Interviewer: Which surface does the binder cover on this target, a bacterial DUF4365 domain-containing protein?

The target sequence is: MGTLNEGSLHAALKEHYAQPGDDFEVPLDGFVIDIMRDRSGPAELLIEIQTSSFASMGSKLDRVLESHRVLLVHPIAVITVLERDGKRRKSPKRGSLLSIFDELVSMPTLLDHPNLTLDVVLVNATKRQEHDAKVRRGRGGWRTVDRRLDDIVETRRFGGVDDLASLLPAKLPAQFTTKDLADAMACRRDVAQQIAYCFRAAAIFDQIDRTRAGIIYRRTD

The starting minibinder, 67 residues long, is: MRMIGNLSEEDLELKIDGKPPEAAKRFLRAIADMRNSQAGEDIYYEADIRQNGDEFTFDIRERERER

A model of the two together, with the target as the first chain:
Amino acid sequence: MGTLNEGSLHAALKEHYAQPGDDFEVPLDGFVIDIMRDRSGPAELLIEIQTSSFASMGSKLDRVLESHRVLLVHPIAVITVLERDGKRRKSPKRGSLLSIFDELVSMPTLLDHPNLTLDVVLVNATKRQEHDAKVRRGRGGWRTVDRRLDDIVETRRFGGVDDLASLLPAKLPAQFTTKDLADAMACRRDVAQQIAYCFRAAAIFDQIDRTRAGIIYRRTD
Amino acid sequence: MRMIGNLSEEDLELKIDGKPPEAAKRFLRAIADMRNSQAGEDIYYEADIRQNGDEFTFDIRERERER
């Protein structure tokens, strides 16, 4: 069984990634690592299941990456079911692979780390919710008390900035605004603004001009 | 909660939903940094956190630069 305070989604992903011979819940430099594979060997790999925001990790990841290879695993729910008092309804909210940029804005150069690999795991999940009078605005008095994994839809692995840059479509103009990027990637402009920010910080884009229509970008490759 | 740029108050609330206060602060600061990367000479953005009893309200505010 997982730990007493471990959420169901975290436990399910940990089980999904586990292999025979793995060590679990390994203390390391004041942190606890979910999975350590091939400990002390040349193929040592730390696997961290991050079901919460990247912003909550603080400096943990940077310190671990100095000496260890890390596979960071992050789920994004494509379809979410809300379960309230045993009744289930589908949330209108849909995630996609591009939702990873909600997390990368907090760490826009993450994939520059040579020891870092990122798995974005697209999932279907159920949020089990309970009524809580202290919960206001936007949630109608419902608090999520657990998330469980219903299905794994797809896993996309990023081993470096080139893998991240491969998300860019061929039809993107040589010079472009975030509006052009949003059109090319078929996403909202606020998502394109996140992408442009992250890719500028990772040197995948250059900022080459500023106009009334916004910043003009160019790919560096 | 006041919205800046393309993020509506509803969208921002959903993105910070369930985050601990420190994680929400980091996210909002990252959004402000993003907006500032494209701001003109007259304005900048900062993340604003206000406490009301046991609750925190998070906002990204547009500010005027000194001229």
């Amino acid at each position: 069984m997982g730990t007493l305070n471990e959420g169901s989604l975290h436990a399910a992903l940990k089980e999904h990634y586990a292999q025979p011979g793995d060590d679990f819940e390994v203390p390391l430099d004041g942190f606890v690592i979910d999975i350590m594979r091939d400990r002390s060997g040349p193929a040592e790999l730390l696997i961290e299941i991050q079901t919460s925001s990247f912003a909550s990790m603080g400096s943990k990841l940077d310190r671990v990456l100095e000496s260890h290879r890390v596979l960071l695993v992050h789920p994004i729910a494509v379809i979410t079911v809300l379960e309230r008092d045993g009744k289930r309804r589908k949330s209108p909210k849909r995630g996609s692979l591009l939702s990873i940029f909600d997390e990368l804005v907090s760490m826009p150069t993450l994939l520059d780390h040579p020891n870092l690999t990122l798995d974005v795991v697209l999932v279907n999940a159920t949020k089990r919710q309970e009524h809580d009078a202290k919960v206001r605005r936007g949630r109608g008095g419902w608090r999520t008390v657990d998330r469980r994994l219903d299905d794994i839809v797809e896993t996309r692995r990023f081993g470096g900035v080139d893998d991240l840059a491969s998300l860019l479509p061929a039809k993107l103009p040589a010079q472009f605004t975030t509006k052009d990027l949003a059109d090319a990637m078929a996403c909202r402009r606020d998502v394109a603004q996140q992408i442009a920010y992250c890719f500028r910080a990772a040197a995948i884009f250059d900022q080459i001009d500023r106009t009334r229509a916004g910043i003009i970008y160019r790919r560096t490759d | 909660m006041r919205m800046i740029g393309n993020l509506s108050e509803e969208d921002l609330e959903l993105k910070i939903d369930g985050k601990p206060p420190e994680a929400a602060k980091r996210f909002l600061r990252a959004i402000a940094d993003m907006r500032n990367s494209q701001a003109g000479e007259d304005i900048y953005y900062e993340a604003d956190i206000r406490q009301n009893g046991d609750e925190f309200t998070f906002d990204i505010r547009e500010r005027e630069r000194e001229r």

Designer: It lies across several target helices and reaches a neighbouring strand and loop. The surface mixes charged residues, such as target D102, D190 and R210, with the less polar V105 and Y197, and the binder's second helix supplies much of the contact. Every structure and outcome here is a computer prediction, with nothing measured in a lab.

Interviewer: Each trial alters the best binder so far, which we call the parent. How does L14R+Q38D+E55N+F56V fare?

Designer: It scores far above the start and becomes the parent. In the second helix, binder Q38 touches target I215 and makes a backbone hydrogen bond to target R210, whereas D38 hydrogen-bonds to target T178, Q193 and Y217. A carboxylate plausibly suits that cluster of donors. The binder shifts, bringing its D33 against target Y197 and its E41 against target R210 and T211, while its S37 loses a backbone bond to target R210.

In the first helix, binder R14 puts a like charge near target K93, where leucine used to rest. Binder N55 and V56, on a strand, make no lasting contact. No single change can take the credit.

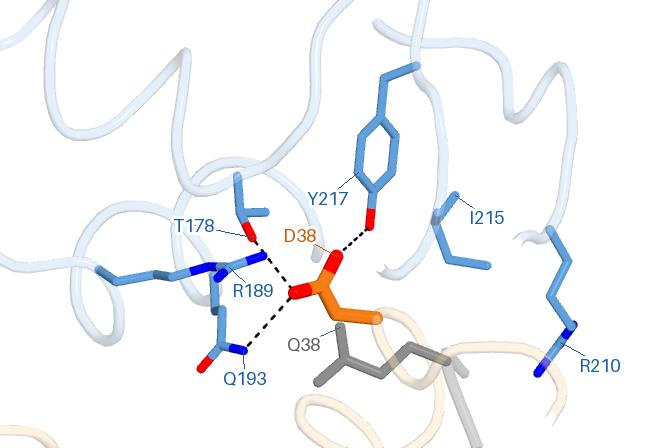
Q38D near target T178, Q193 and Y217, with the old side chain gray, the new one orange and target residues blue. Each close-up shows one of several predicted models, with close polar atoms joined by dashes; the discussion ignores those that don't recur across predictions.

Interviewer: What about R14H+D33M+M34S+D42W?

Designer: It ranks far worse than the parent, and the model cannot place it reliably. In the parent, binder D33 and M34 lie against target Y197, with M34 also touching target Q193 and Q194, and binder D42 forms a salt bridge to target R212. Losing methionine's bulk or that ion pair could outweigh any relief from removing the charge of binder R14.

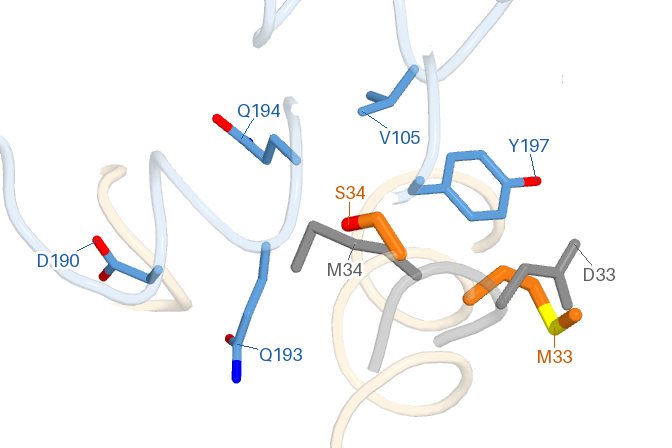
M34S and D33M with target Q193, Q194 and Y197.

Interviewer: And D17P?

Designer: The modelled interface deteriorates. Binder D17, in a loop, pairs with the charge of target R139, while proline finds no stable partner. The binder moves, and its K15 gains a backbone hydrogen bond to target S53. That apparently fails to offset the lost charge or the stiffer loop.

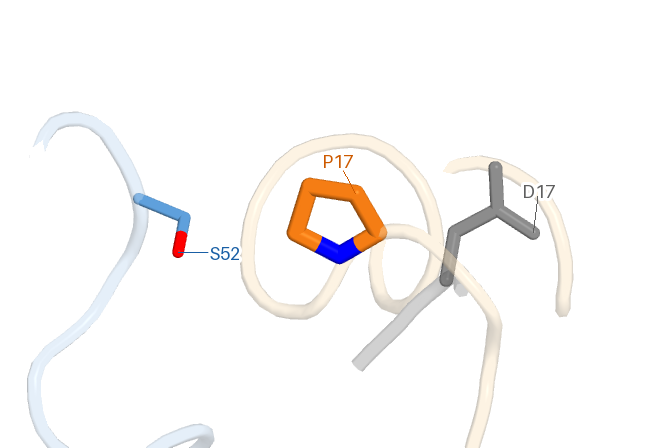
D17P near target S52, with the old binder laid onto the new pose.

Interviewer: What does K15E do?

Designer: It scores below the parent. From the first helix, binder K15 makes a salt bridge with target D102, and glutamate holds no contact there. The acidic partner probably favors a positive side chain.

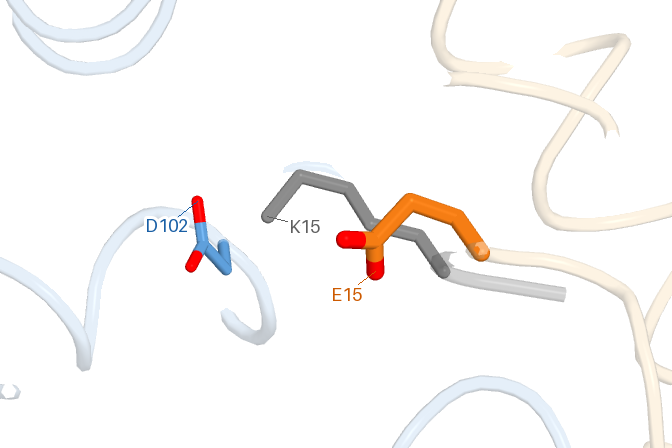
K15E with target D102.

Interviewer: How does A39D compare?

Designer: By the model, it is far less likely to bind. Binder A39 sits just past the second helix and hydrogen-bonds to target R210 through its backbone. The variant has no dependable placement, so I can only infer that this turn poorly accommodates a larger, charged group.

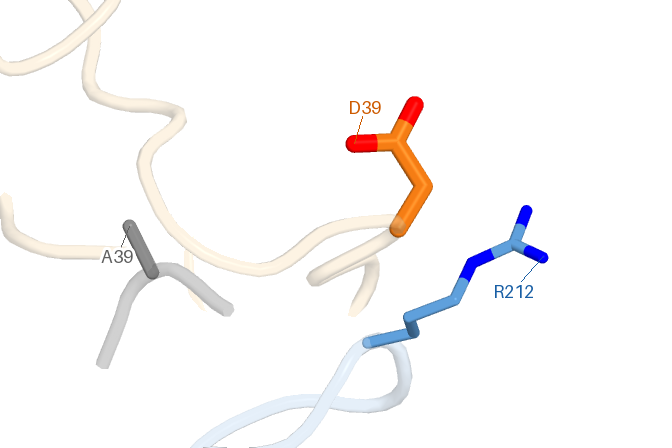
A39D near target R212, with the variant laid onto the parent's pose.

Interviewer: What happens with L7V+G40A+E41D+D42T?

Designer: It ranks worse. These are all loop positions. Binder V7 still touches target D190, and binder D41 keeps the backbone bond to target T211. Binder A40 now rests on target R212, and binder D33 gains a hydrogen bond to target Y197. However, binder T42 gives up the salt bridge to target R212, a likely cost that this trial does not isolate.

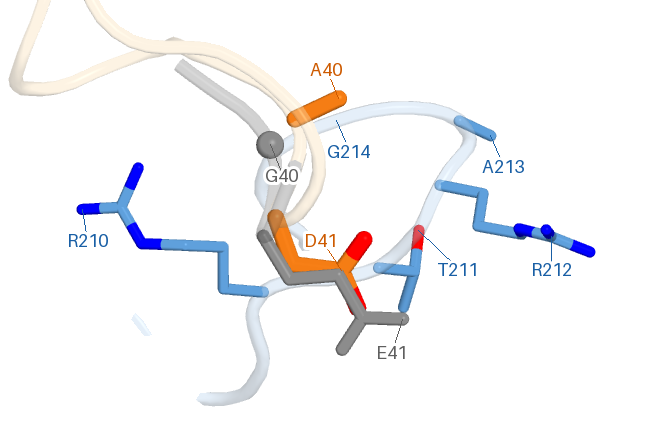
E41D and G40A with target R210, T211 and R212.

Interviewer: And K19S+N36Y+S37F+D42L?

Designer: That scores far below the parent, with no trustworthy arrangement of the complex. In the parent, binder K19 touches target S53, binder N36 grazes target R210, and binder S37 sits against target Y197. Two aromatic rings may crowd the end of the second helix, and leucine cannot replace the charge of binder D42. The causes remain entangled.

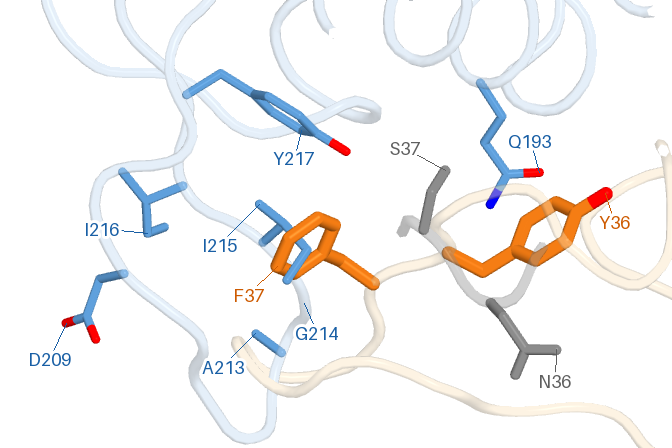
S37F and N36Y near target Q193, I215 and Y217, with the variant laid onto the parent's pose.

Interviewer: Where does L7I+K15Q+D17H+M34R land?

Designer: Far below the parent, and again its placement is uncertain. L7I is a mild change beside target D190, but K15Q and D17H remove the charges that pair with target D102 and R139. M34R also puts a charge where methionine nestles against target Q194 and Y197. Any of these could contribute.

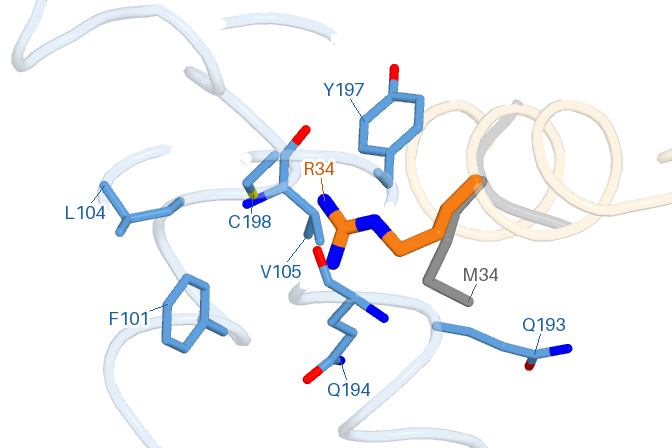
M34R near target V105, Q194 and Y197, with the variant laid onto the parent's pose.

Interviewer: What about S37E alone?

Designer: The modelled interface deteriorates sharply. Binder E37 trades serine's contact with target Y197 for a salt bridge to target R200, a backbone bond to target R210 and contact with target I215. The whole binder shifts, its K19 reaching target E103 and its F27 reaching target D102. Meanwhile binder D33, D38 and E41 lose their links to target Y197, Y217 and R210, respectively. An attractive local pairing seems to cost the wider fit.

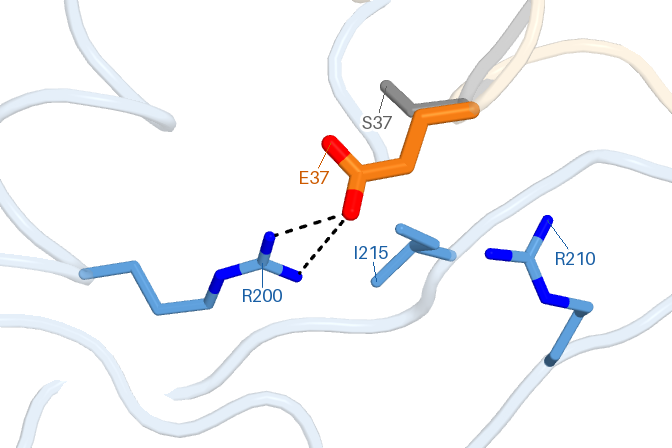
S37E with target R200, R210 and I215, with the old binder laid onto the new pose.

Interviewer: And the shorter acid, S37D?

Designer: It also ranks far worse, and the model settles on no reliable pose. Taken with glutamate and, less directly, phenylalanine, this suggests that the spot beside target Y197 suits a small, neutral residue.

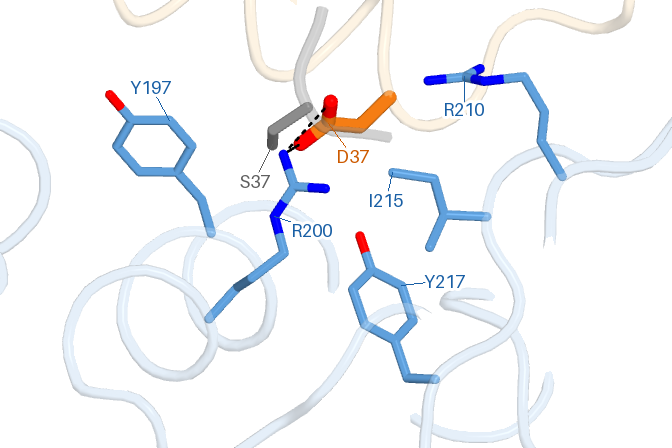
S37D with target Y197, R200 and R210.

Interviewer: How does F27Y fare?

Designer: It scores above the parent and is carried forward. Binder F27, in the second helix, leans on target V105. Tyrosine keeps the ring, lies against target D102 and hydrogen-bonds to it. The added hydroxyl probably suits this border between nonpolar and acidic surface.

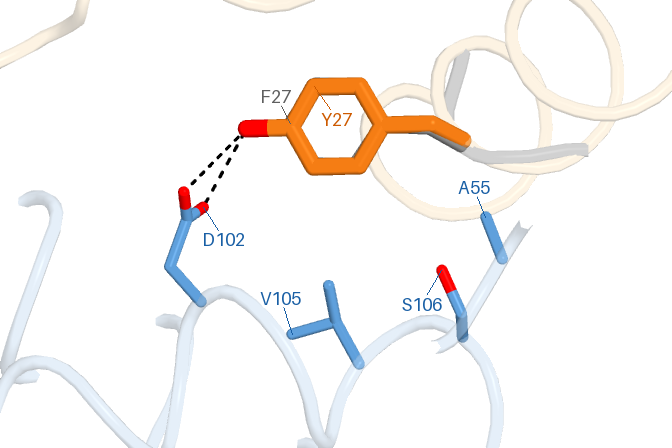
F27Y with target D102 and V105.

Interviewer: What comes of M1K+N6S+M34H+R65Y?

Designer: It is far less likely to bind than the new parent, by the model. Binder S6 gains a hydrogen bond to target D190 and binder G40 gains one to target R210, but binder L7 leaves target D190. Binder K1 has no lasting contact, and Y65 removes a like charge near target R210. Binder H34 keeps methionine's neighbours and adds target V105. These contacts don't explain so large a drop, though a rigid, polar ring may fit less well than flexible methionine.

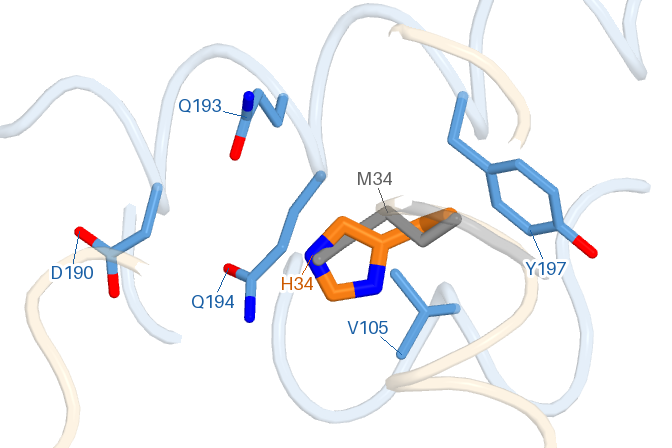
M34H with target V105, Q193, Q194 and Y197.

Interviewer: And I4S?

Designer: It ranks about level, so the parent stays. Binder I4, in a loop, only brushes target R189, and serine makes no persistent contact. There seems little to lose here.

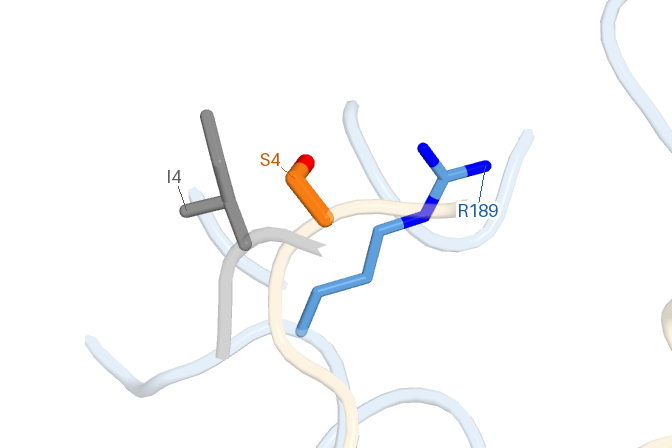
I4S with target R189.

Interviewer: What does L7F do?

Designer: The modelled interface is about as good as before, and the change is not kept. Like leucine, binder F7 touches target D190, adding a backbone hydrogen bond to it and contact with target Q194. Binder M3 and K19 also meet target R188 and S53, respectively. Extra contacts need not lift the ranking.

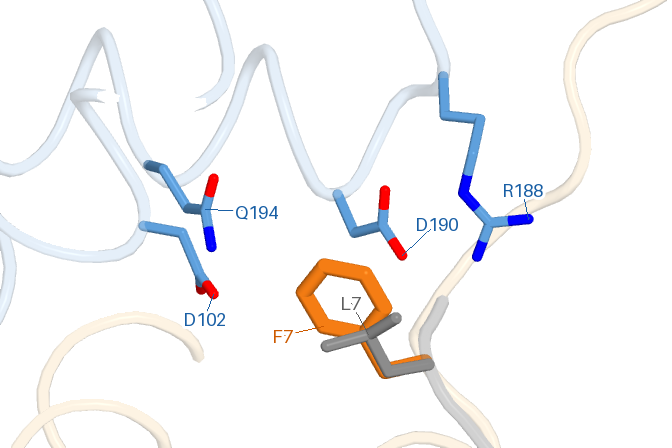
L7F with target R188, D190 and Q194.

Interviewer: How about E41H?

Designer: It scores roughly the same, leaving the parent in place. Binder H41 loses glutamate's salt bridge to target R212 but lies along target R210, T211 and R212, keeping the backbone-to-backbone bond with T211. Binder S37 also loses a backbone bond to target R200. Since both aspartate and histidine preserve the pairing with target T211, the backbone may matter more here than the charge.

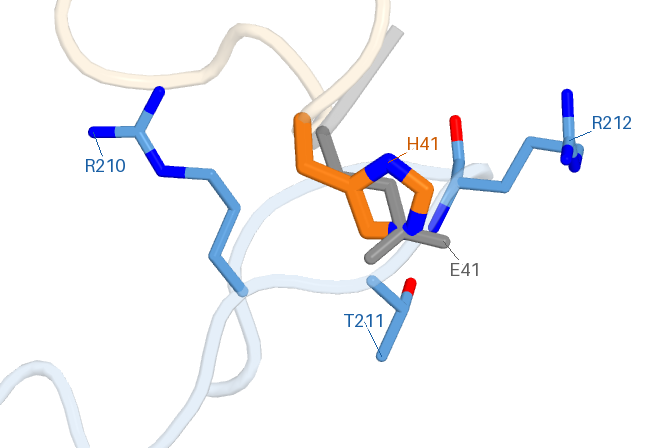
E41H with target R210, T211 and R212.

Interviewer: And R35L?

Designer: It ranks better and becomes the parent. In the previous parent, binder R35 has no stable target contact, and leucine only grazes target Q193. Elsewhere, binder N6 settles against target R189 and D190, and binder D33 hydrogen-bonds to target Y197, while binder S37 loses its backbone bond to target R200. The benefit may be indirect, perhaps from steadying the second helix or removing positive charge near an arginine-rich surface.

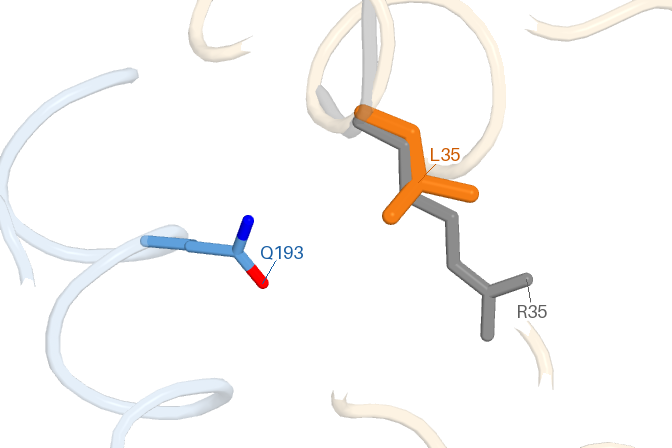
R35L with target Q193.

Interviewer: What happens with R26M?

Designer: The ranking hardly moves, and arginine stays. Binder R26, in the second helix, rests on target A55 and hydrogen-bonds to its backbone. Methionine loses that bond but touches target A55 and S106, so a long side chain's packing may be enough.

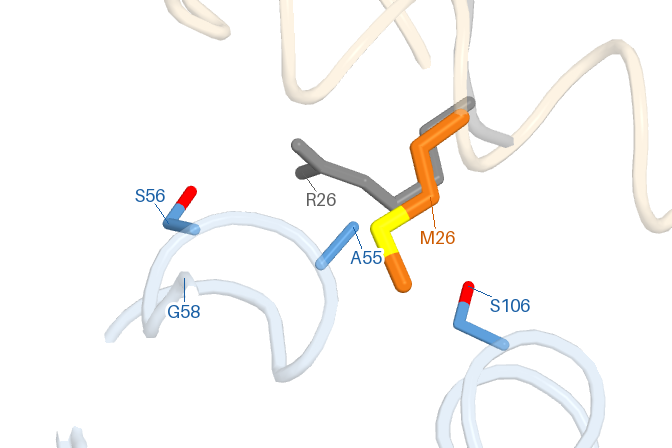
R26M with target A55 and S106.

Interviewer: Which design ranks best overall?

Designer: The one carrying L14R+F27Y+R35L+Q38D+E55N+F56V. It scores far above the start, and its interface is predicted with confidence.

Its sequence is: MRMIGNLSEEDLERKIDGKPPEAAKRYLRAIADMLNSDAGEDIYYEADIRQNGDNVTFDIRERERER

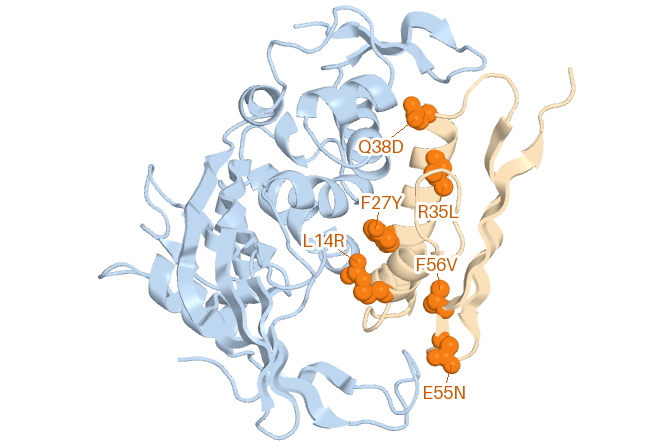
The whole final complex, with the target pale blue, the binder pale orange and side chains that differ from the start as orange spheres.

Interviewer: So what does this target want from a binder?

Designer: The predictions favor a second helix with tyrosine at binder position 27, bonding to target D102, and a small, neutral serine at 37, against target Y197. Leucine is preferred to arginine at binder position 35. Binder M34 packed among target Q193, Q194 and Y197, and binder D38 bonding to target T178, Q193 and Y217, also look favorable, though both are judged only from combined changes.

Around that helix, the predictions favor a positive charge at binder position 15 for target D102, probably an acid at 42 for target R212, and a loop whose backbone meets target R210 and T211. Aspartate outranks proline at binder position 17, although its salt bridge is absent from the final model. Binder positions 4, 7, 26 and 41 tolerate the single changes tried.

The predictions disfavor acids at binder positions 15, 37 and 39, and possibly bulky rings at 36 and 37. A nearby target arginine is not reason enough to add a negative charge.